Side-chain replacements in a nanobody directed against a transporter

The site on this transporter poses a problem of mixed chemistry. Nonpolar side chains lie among acidic and basic ones on a mostly helical surface, so a binder has to cover the hydrophobic parts while accommodating charges of both signs. The binder is a nanobody (VHH) that meets the site through its hypervariable loops, CDR1 to CDR3. All structures are computed, and every gain or loss in binding is a prediction that no experiment has checked.

Target sequence: MNQQPNNPLHGLSLEKILTRLVEHFGWDGLYEQIRINCFSNDPSIKSSLKFLRKTQWARDKVEALYIRTFS

Starting nanobody: QVQLVESGGGLVQAGGSLRLSCAASRRNAILVSIAWFRQAPGKEREFVAKIRLLRGGTTYGDSVKGRFTISRDKGKNTVYLQMDSLKPEDTAVYYCAAEAVPLDDPTFEFYYYWGQGTQVTVSS

Here is the predicted structure of the unmutated complex.
Amino acid sequence: MNQQPNNPLHGLSLEKILTRLVEHFGWDGLYEQIRINCFSNDPSIKSSLKFLRKTQWARDKVEALYIRTFS
Amino acid sequence: QVQLVESGGGLVQAGGSLRLSCAASRRNAILVSIAWFRQAPGKEREFVAKIRLLRGGTTYGDSVKGRFTISRDKGKNTVYLQMDSLKPEDTAVYYCAAEAVPLDDPTFEFYYYWGQGTQVTVSS
């Protein structure tokens, strides 16, 4: 497990990443950025994490969006 | 823009080892993942291994599991493929490929970039 300090995602859980994105964009804005059904259809952190934990391509998009938004 | 340069290919006896390098350079892009593919003469391109650069994780093709290891250099965008216990059927041109998001593109789209390849030949 790498602990390189120059990774802006270092030490962040998927939950923290998603929470900050939702805080920044809102669910509607997040859906406009990443067209995943769980962001538009009765969205919640819990249901979205459930989908993201099993879906690698979606995690990649969420992580990349975080870096683009906050770096 | 993403540019990929492979190195480390060559001739090696069966049972031997080689280490391939993929040096990635980027301008105004987020590198999401780097993968290795290979293509032997007369065969279709085959997925070998992938490393995710953001939060980590690796994936391997079934034919190389337990023999090949993908890794990255800390603080750099250089990715390595350590190939151990090589067999003649591992003979191929090995390509690195990158998945990236350009920062200057108003759409949030993932793009794929390919290197030119490096030859690996395993003699029996």

Residues are numbered sequentially along each chain, not by an antibody numbering scheme. In the starting model, I30 and V32 of CDR1 rest against the target, the first on I67 and R68 and the second on D60. CDR2 reaches from target Q56 to the loop around N7, and its R55 forms a salt bridge with target E63. CDR3 covers the helical stretch from D60 to R68. Each variant is built on the best design so far, called the reference, and is compared with it.

(1) L53->Q replaces a CDR2 leucine that only grazes target N7. The variant scores level with the reference, which is kept. The glutamine makes no lasting contact with the target, and small gains and losses appear elsewhere in the interface. The position seems too peripheral for this change in polarity to matter.

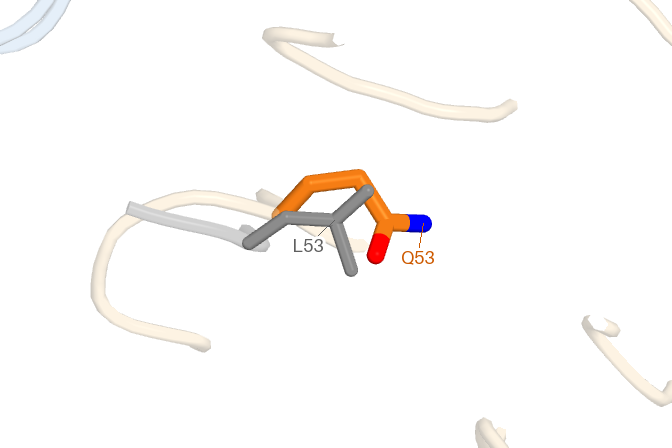
The L53->Q replacement, with no target residue near enough to draw; close-ups show the old side chain in gray, the new one in orange and target residues in blue. In every panel, a dashed line is a polar contact in that particular model; only those that persist from model to model count as bonds in the text.

(2) F108->W enlarges a CDR3 ring that lies against target I34, K61, A64, L65 and R68. The variant is predicted to bind more weakly and is dropped. Its placement on the target is uncertain, so no contacts can be assigned to the tryptophan. A plausible reading is that phenylalanine already fills this largely nonpolar hollow and the bulkier indole does not fit.

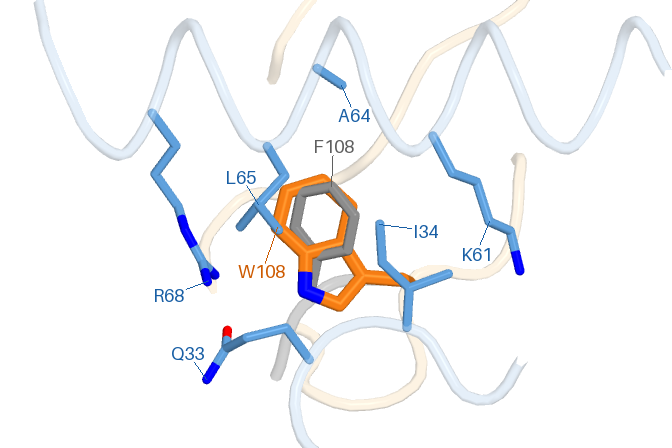
F108->W, shown with target Q33, I34, K61, A64, L65 and R68.

(3) R52->S shortens a CDR2 arginine that lies along target Q56 and forms a hydrogen bond with it. The change is computed to be unfavorable, and the reference stands. The model yields no dependable binding geometry. Serine probably lacks the reach to engage Q56, and it also gives up a positive charge near the acidic target residue D60.

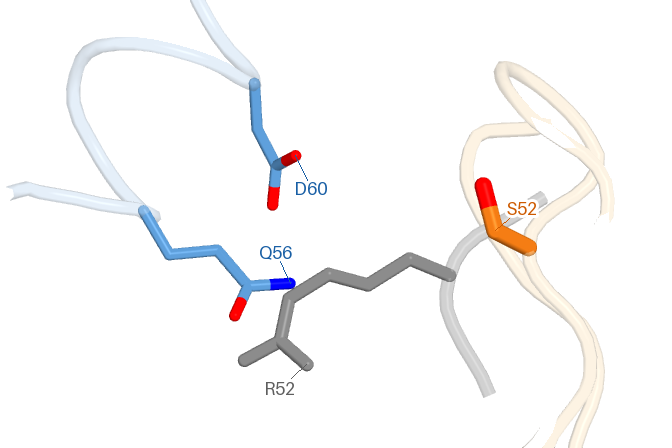
R52->S, shown with target Q56 and D60.

(4) R52->E/L103->W reverses the charge of the arginine at target Q56 and enlarges a CDR3 leucine that rests on target R68. The pair scores below the reference and is discarded. Again the complex cannot be modelled with confidence. A glutamate near target D60 could be repelled, but the effect of the tryptophan cannot be separated from that of losing the arginine.

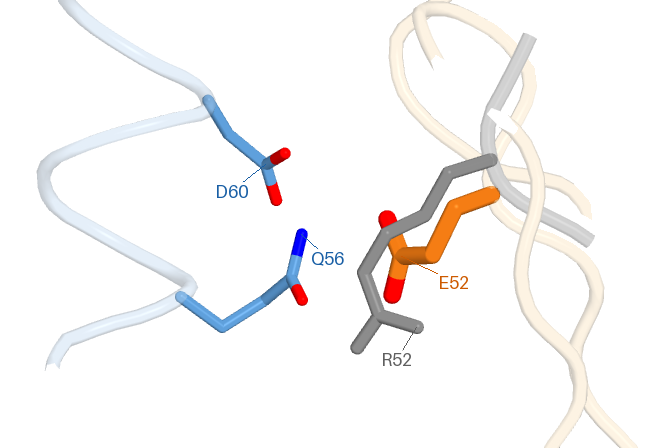
R52->E, shown with target Q56 and D60.

(5) R52->D/F110->Q puts a short acid in place of the same arginine and an amide in place of a CDR3 ring that covers target D60, K61 and A64. This variant is predicted to bind far worse and is not kept. No reliable arrangement of the two proteins emerges. Negative charge near D60 and the loss of a broad nonpolar face may both contribute, in unknown shares.

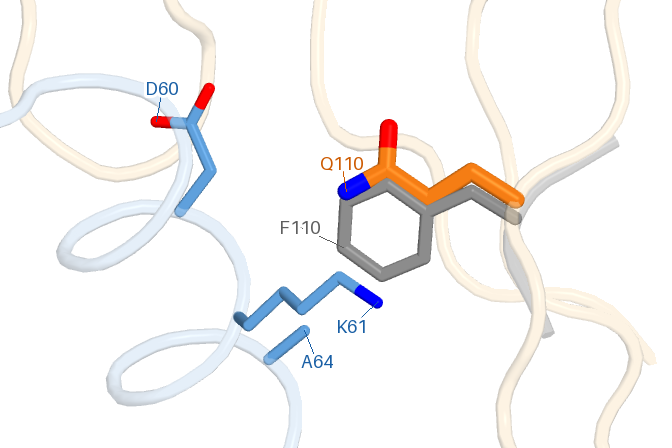
F110->Q beside target D60, K61 and A64, with the variant laid onto the earlier design's pose.

(6) L103->R exchanges the CDR3 leucine that rests on target R68 for a long, positively charged residue. The variant is predicted to bind more tightly and becomes the reference. R103 forms a hydrogen bond to the backbone of target S71, the last residue of the sequence shown, and binder T107 gains a backbone hydrogen bond with R68. Arginine apparently has the length and the donor groups to reach a polar partner that leucine cannot use, despite the like charge on R68.

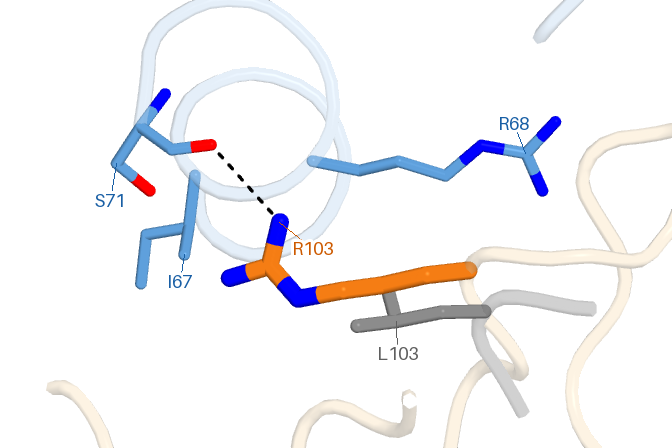
L103->R, shown with target I67, R68 and S71.

(7) L54->I/G57->P alters CDR2, where L54 makes a backbone hydrogen bond with target N7 and touches E63, A64 and I67, while G57 has no persistent contact. The combination is computed to be favorable, and both replacements are carried forward. I54 keeps the bond with N7 and the contacts with A64 and I67, but now meets target L9 instead of E63. P57 just brushes Q56. Binder V32 loses contact with target D60, and binder E99 no longer sits close to that like charge. More hydrophobic surroundings for residue 54, a stiffer loop and relief of repulsion are all possible causes, and neither replacement can be credited alone.

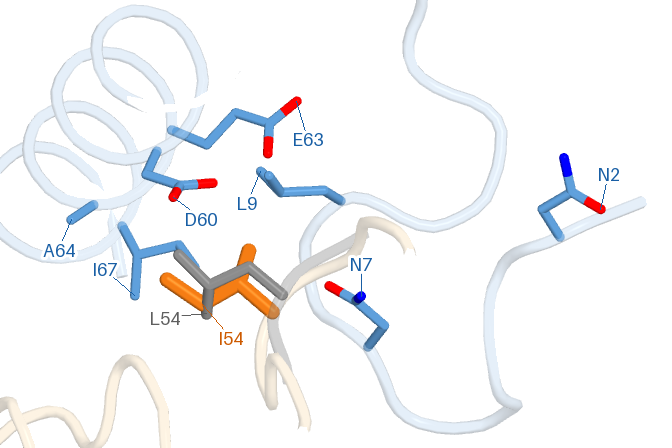
L54->I, shown with target N2, N7, L9, D60, E63, A64 and I67.

(8) R27->F replaces a CDR1 arginine that has no stable contact with the target. The variant scores below the reference and is set aside. The phenylalanine also stays clear of the target. Binder V32 regains D60, but T107 loses its bond with R68, F108 its contact with Q33, and F110 its contact with A64. The effect appears indirect, perhaps through loop shape or overall charge; contacts at position 27 do not explain it.

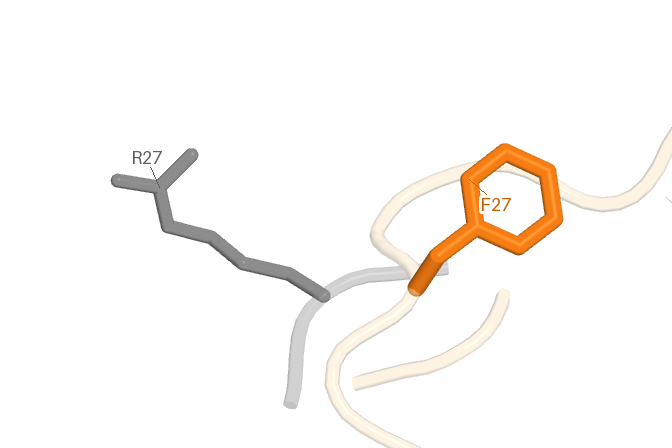
R27->F, with no target residue near enough to draw.

(9) R103->F puts an aromatic ring in place of the arginine that bonds to the backbone of target S71. Binding is predicted to be weaker, so the arginine stays. F103 lies against target R68, much as the original leucine did, and cannot donate a hydrogen bond from its side chain. Nonpolar contact here seems to be worth less than the polar link to S71.

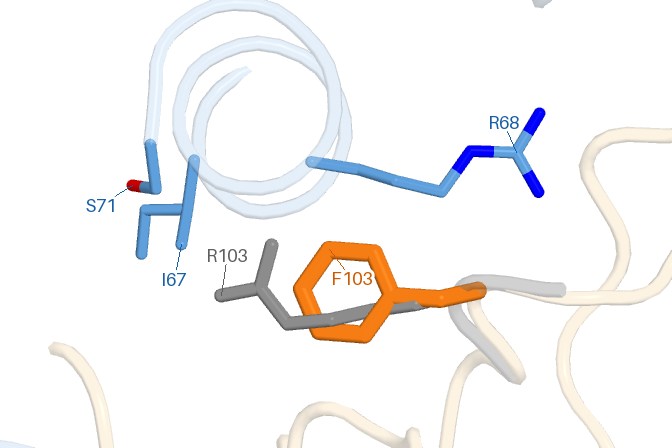
R103->F, shown with target I67, R68 and S71.

(10) P102->E introduces an acid at a CDR3 proline in marginal contact with target R68. The computed result is essentially unchanged, and the reference is retained. The nanobody shifts on the target, and E102 finds no steady partner. Placing a negative charge in the general vicinity of R68 is evidently not enough to form a salt bridge.

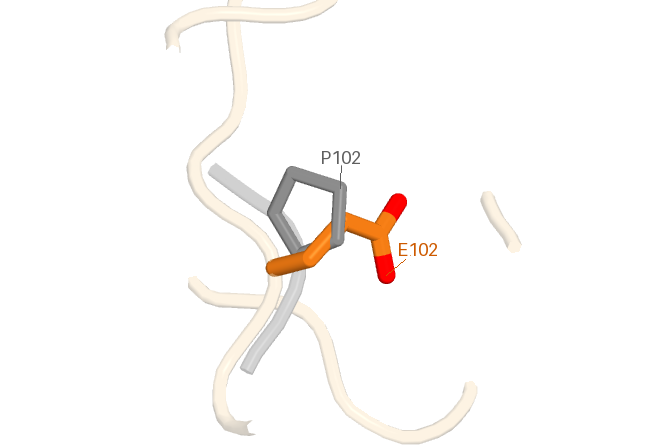
P102->E, with the old binder laid onto the new pose and no target residue near enough to draw.

(11) D105->T removes the charge from a CDR3 residue that makes a backbone hydrogen bond with target R68. The variant is predicted to bind better and becomes the reference. T105 keeps that bond and adds a side-chain hydrogen bond to R68, while binder F108 loses its contact with the same arginine. The aspartate formed no salt bridge, so a small neutral hydroxyl residue may suit the position better than an unpaired charge. How much the added bond itself contributes is unclear.

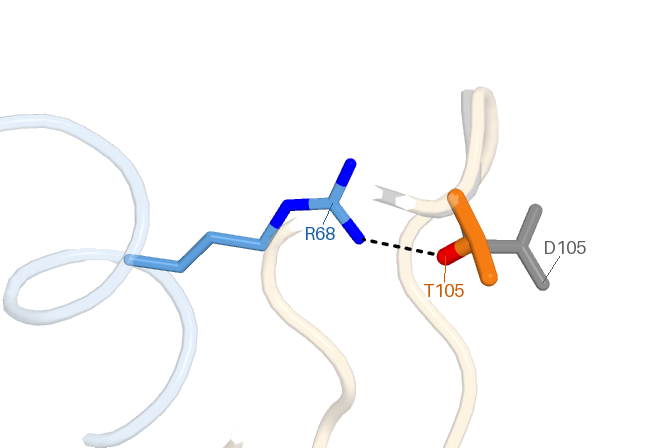
D105->T, shown with target R68.

(12) R103->D substitutes a short acid for the arginine that reaches the backbone of target S71. This is computed to be unfavorable, and R103 is kept. The aspartate loses the link to S71 and makes only glancing contact with R68, despite their opposite charges. Together with the leucine and phenylalanine results, this suggests that the position calls for a long hydrogen-bond donor.

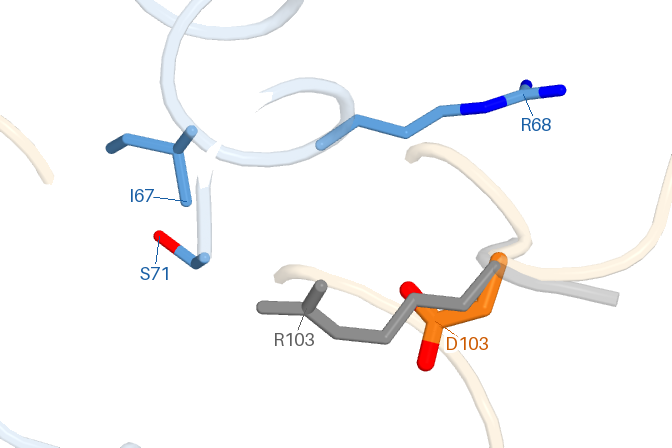
R103->D, shown with target I67, R68 and S71.

(13) E109->S trims a CDR3 glutamate that lies at the fringe of target R68. The variant scores about the same as the reference and is not adopted. Serine touches R68 just as lightly. Although residue 109 sits between the contacting rings of F108 and F110, its own side chain appears to contribute little.

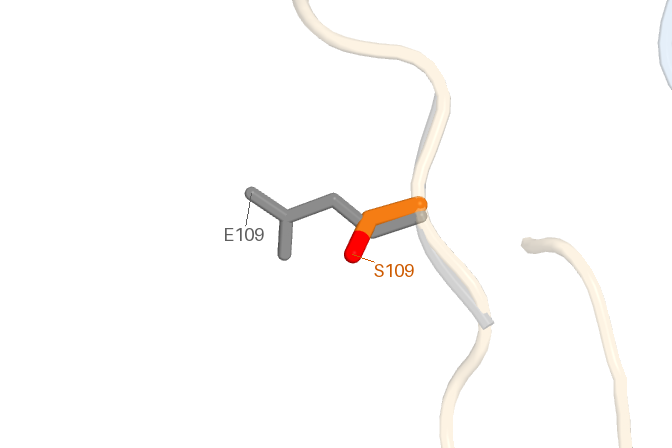
E109->S, with no target residue near enough to draw.

(14) P106->V replaces another CDR3 proline that only skims target R68. Predicted binding is neither tighter nor weaker, and the proline remains. V106 makes a backbone hydrogen bond with R68. Its benefit may be offset by the loss of proline's rigidity, but the contacts do not settle this.

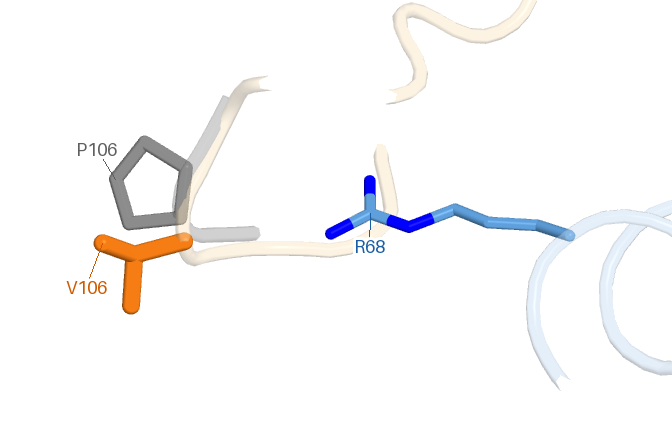
P106->V, shown with target R68.

(15) R52->L/P102->L places leucines in CDR2 and CDR3. In the current reference, R52 lies against target Q56 and forms a salt bridge with D60, and P102 makes a backbone hydrogen bond with R68. The pair scores far below the reference and is rejected. L52 still touches Q56, L102 keeps the backbone bond, and binder I54 gains contact with E63, but the salt bridge is gone. That loss is the likeliest cause and agrees with the other results at position 52, although a cost from L102 cannot be excluded.

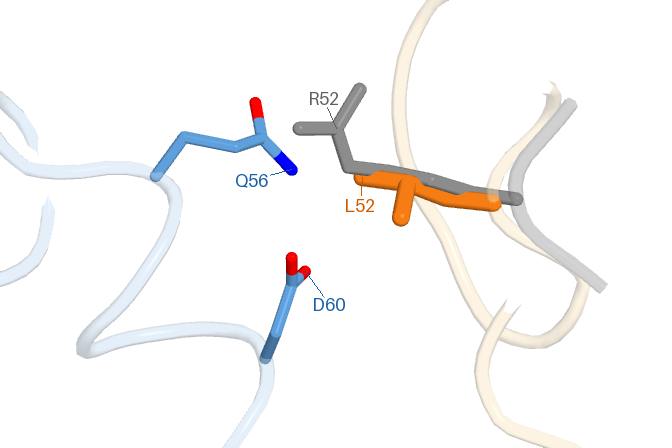
R52->L, shown with target Q56 and D60.

(16) T105->S/P106->T changes neighboring CDR3 residues, of which T105 bonds to target R68 through backbone and side chain, and P106 grazes it. The change is computed to be roughly neutral, so the reference is unchanged. S105 retains only slight contact with R68 and T106 none that lasts. Binder P102 loses its backbone bond with R68, while F108 regains contact there. These hydrogen bonds thus seem dispensable or readily compensated, and the earlier gain at position 105 may owe more to removing the aspartate.

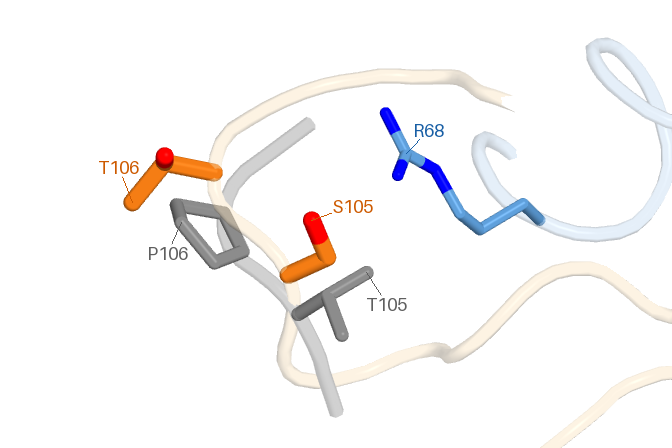
T105->S/P106->T, shown with target R68.

The best design overall is variant 11, which carries L54->I/G57->P/L103->R/D105->T. It is predicted to bind far better than the starting nanobody, and its interface is modelled with confidence.

Final nanobody: QVQLVESGGGLVQAGGSLRLSCAASRRNAILVSIAWFRQAPGKEREFVAKIRLIRGPTTYGDSVKGRFTISRDKGKNTVYLQMDSLKPEDTAVYYCAAEAVPRDTPTFEFYYYWGQGTQVTVSS

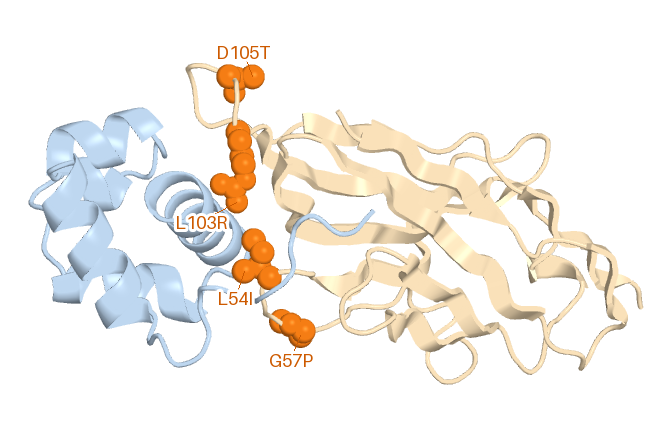
The whole final complex, with the target in pale blue, the binder in pale orange and the side chains that differ from the start as orange spheres.

The predictions favor a binder with a nonpolar center and arginines at its edges. In the center, F108 sits against target Q33, I34, K61, A64 and L65, and F110 covers K61 and A64. I54 meets target L9, A64 and I67, and is supported only as a pair with P57. At the edges, the models favor arginine at binder position 52, for target Q56 and D60, and at 103, for the backbone of S71. Position 105, beside target R68, does best with a small neutral hydroxyl residue. R55, paired with target E63, and I30, against I67 and R68, also carry the modelled interface, though neither is tested by replacement.

The predictions argue against tryptophan at 108, short, acidic or nonpolar residues at 52, and acidic or nonpolar residues at 103. Glutamine at 110 is suspect but is seen only in combination, and phenylalanine at 27 is disfavored even without direct contact. Positions 53, 102, 106 and 109 tolerate the single replacements tried but gain nothing from them. In particular, the models give no reward for placing acids near target R68, which is engaged mainly through the CDR3 backbone.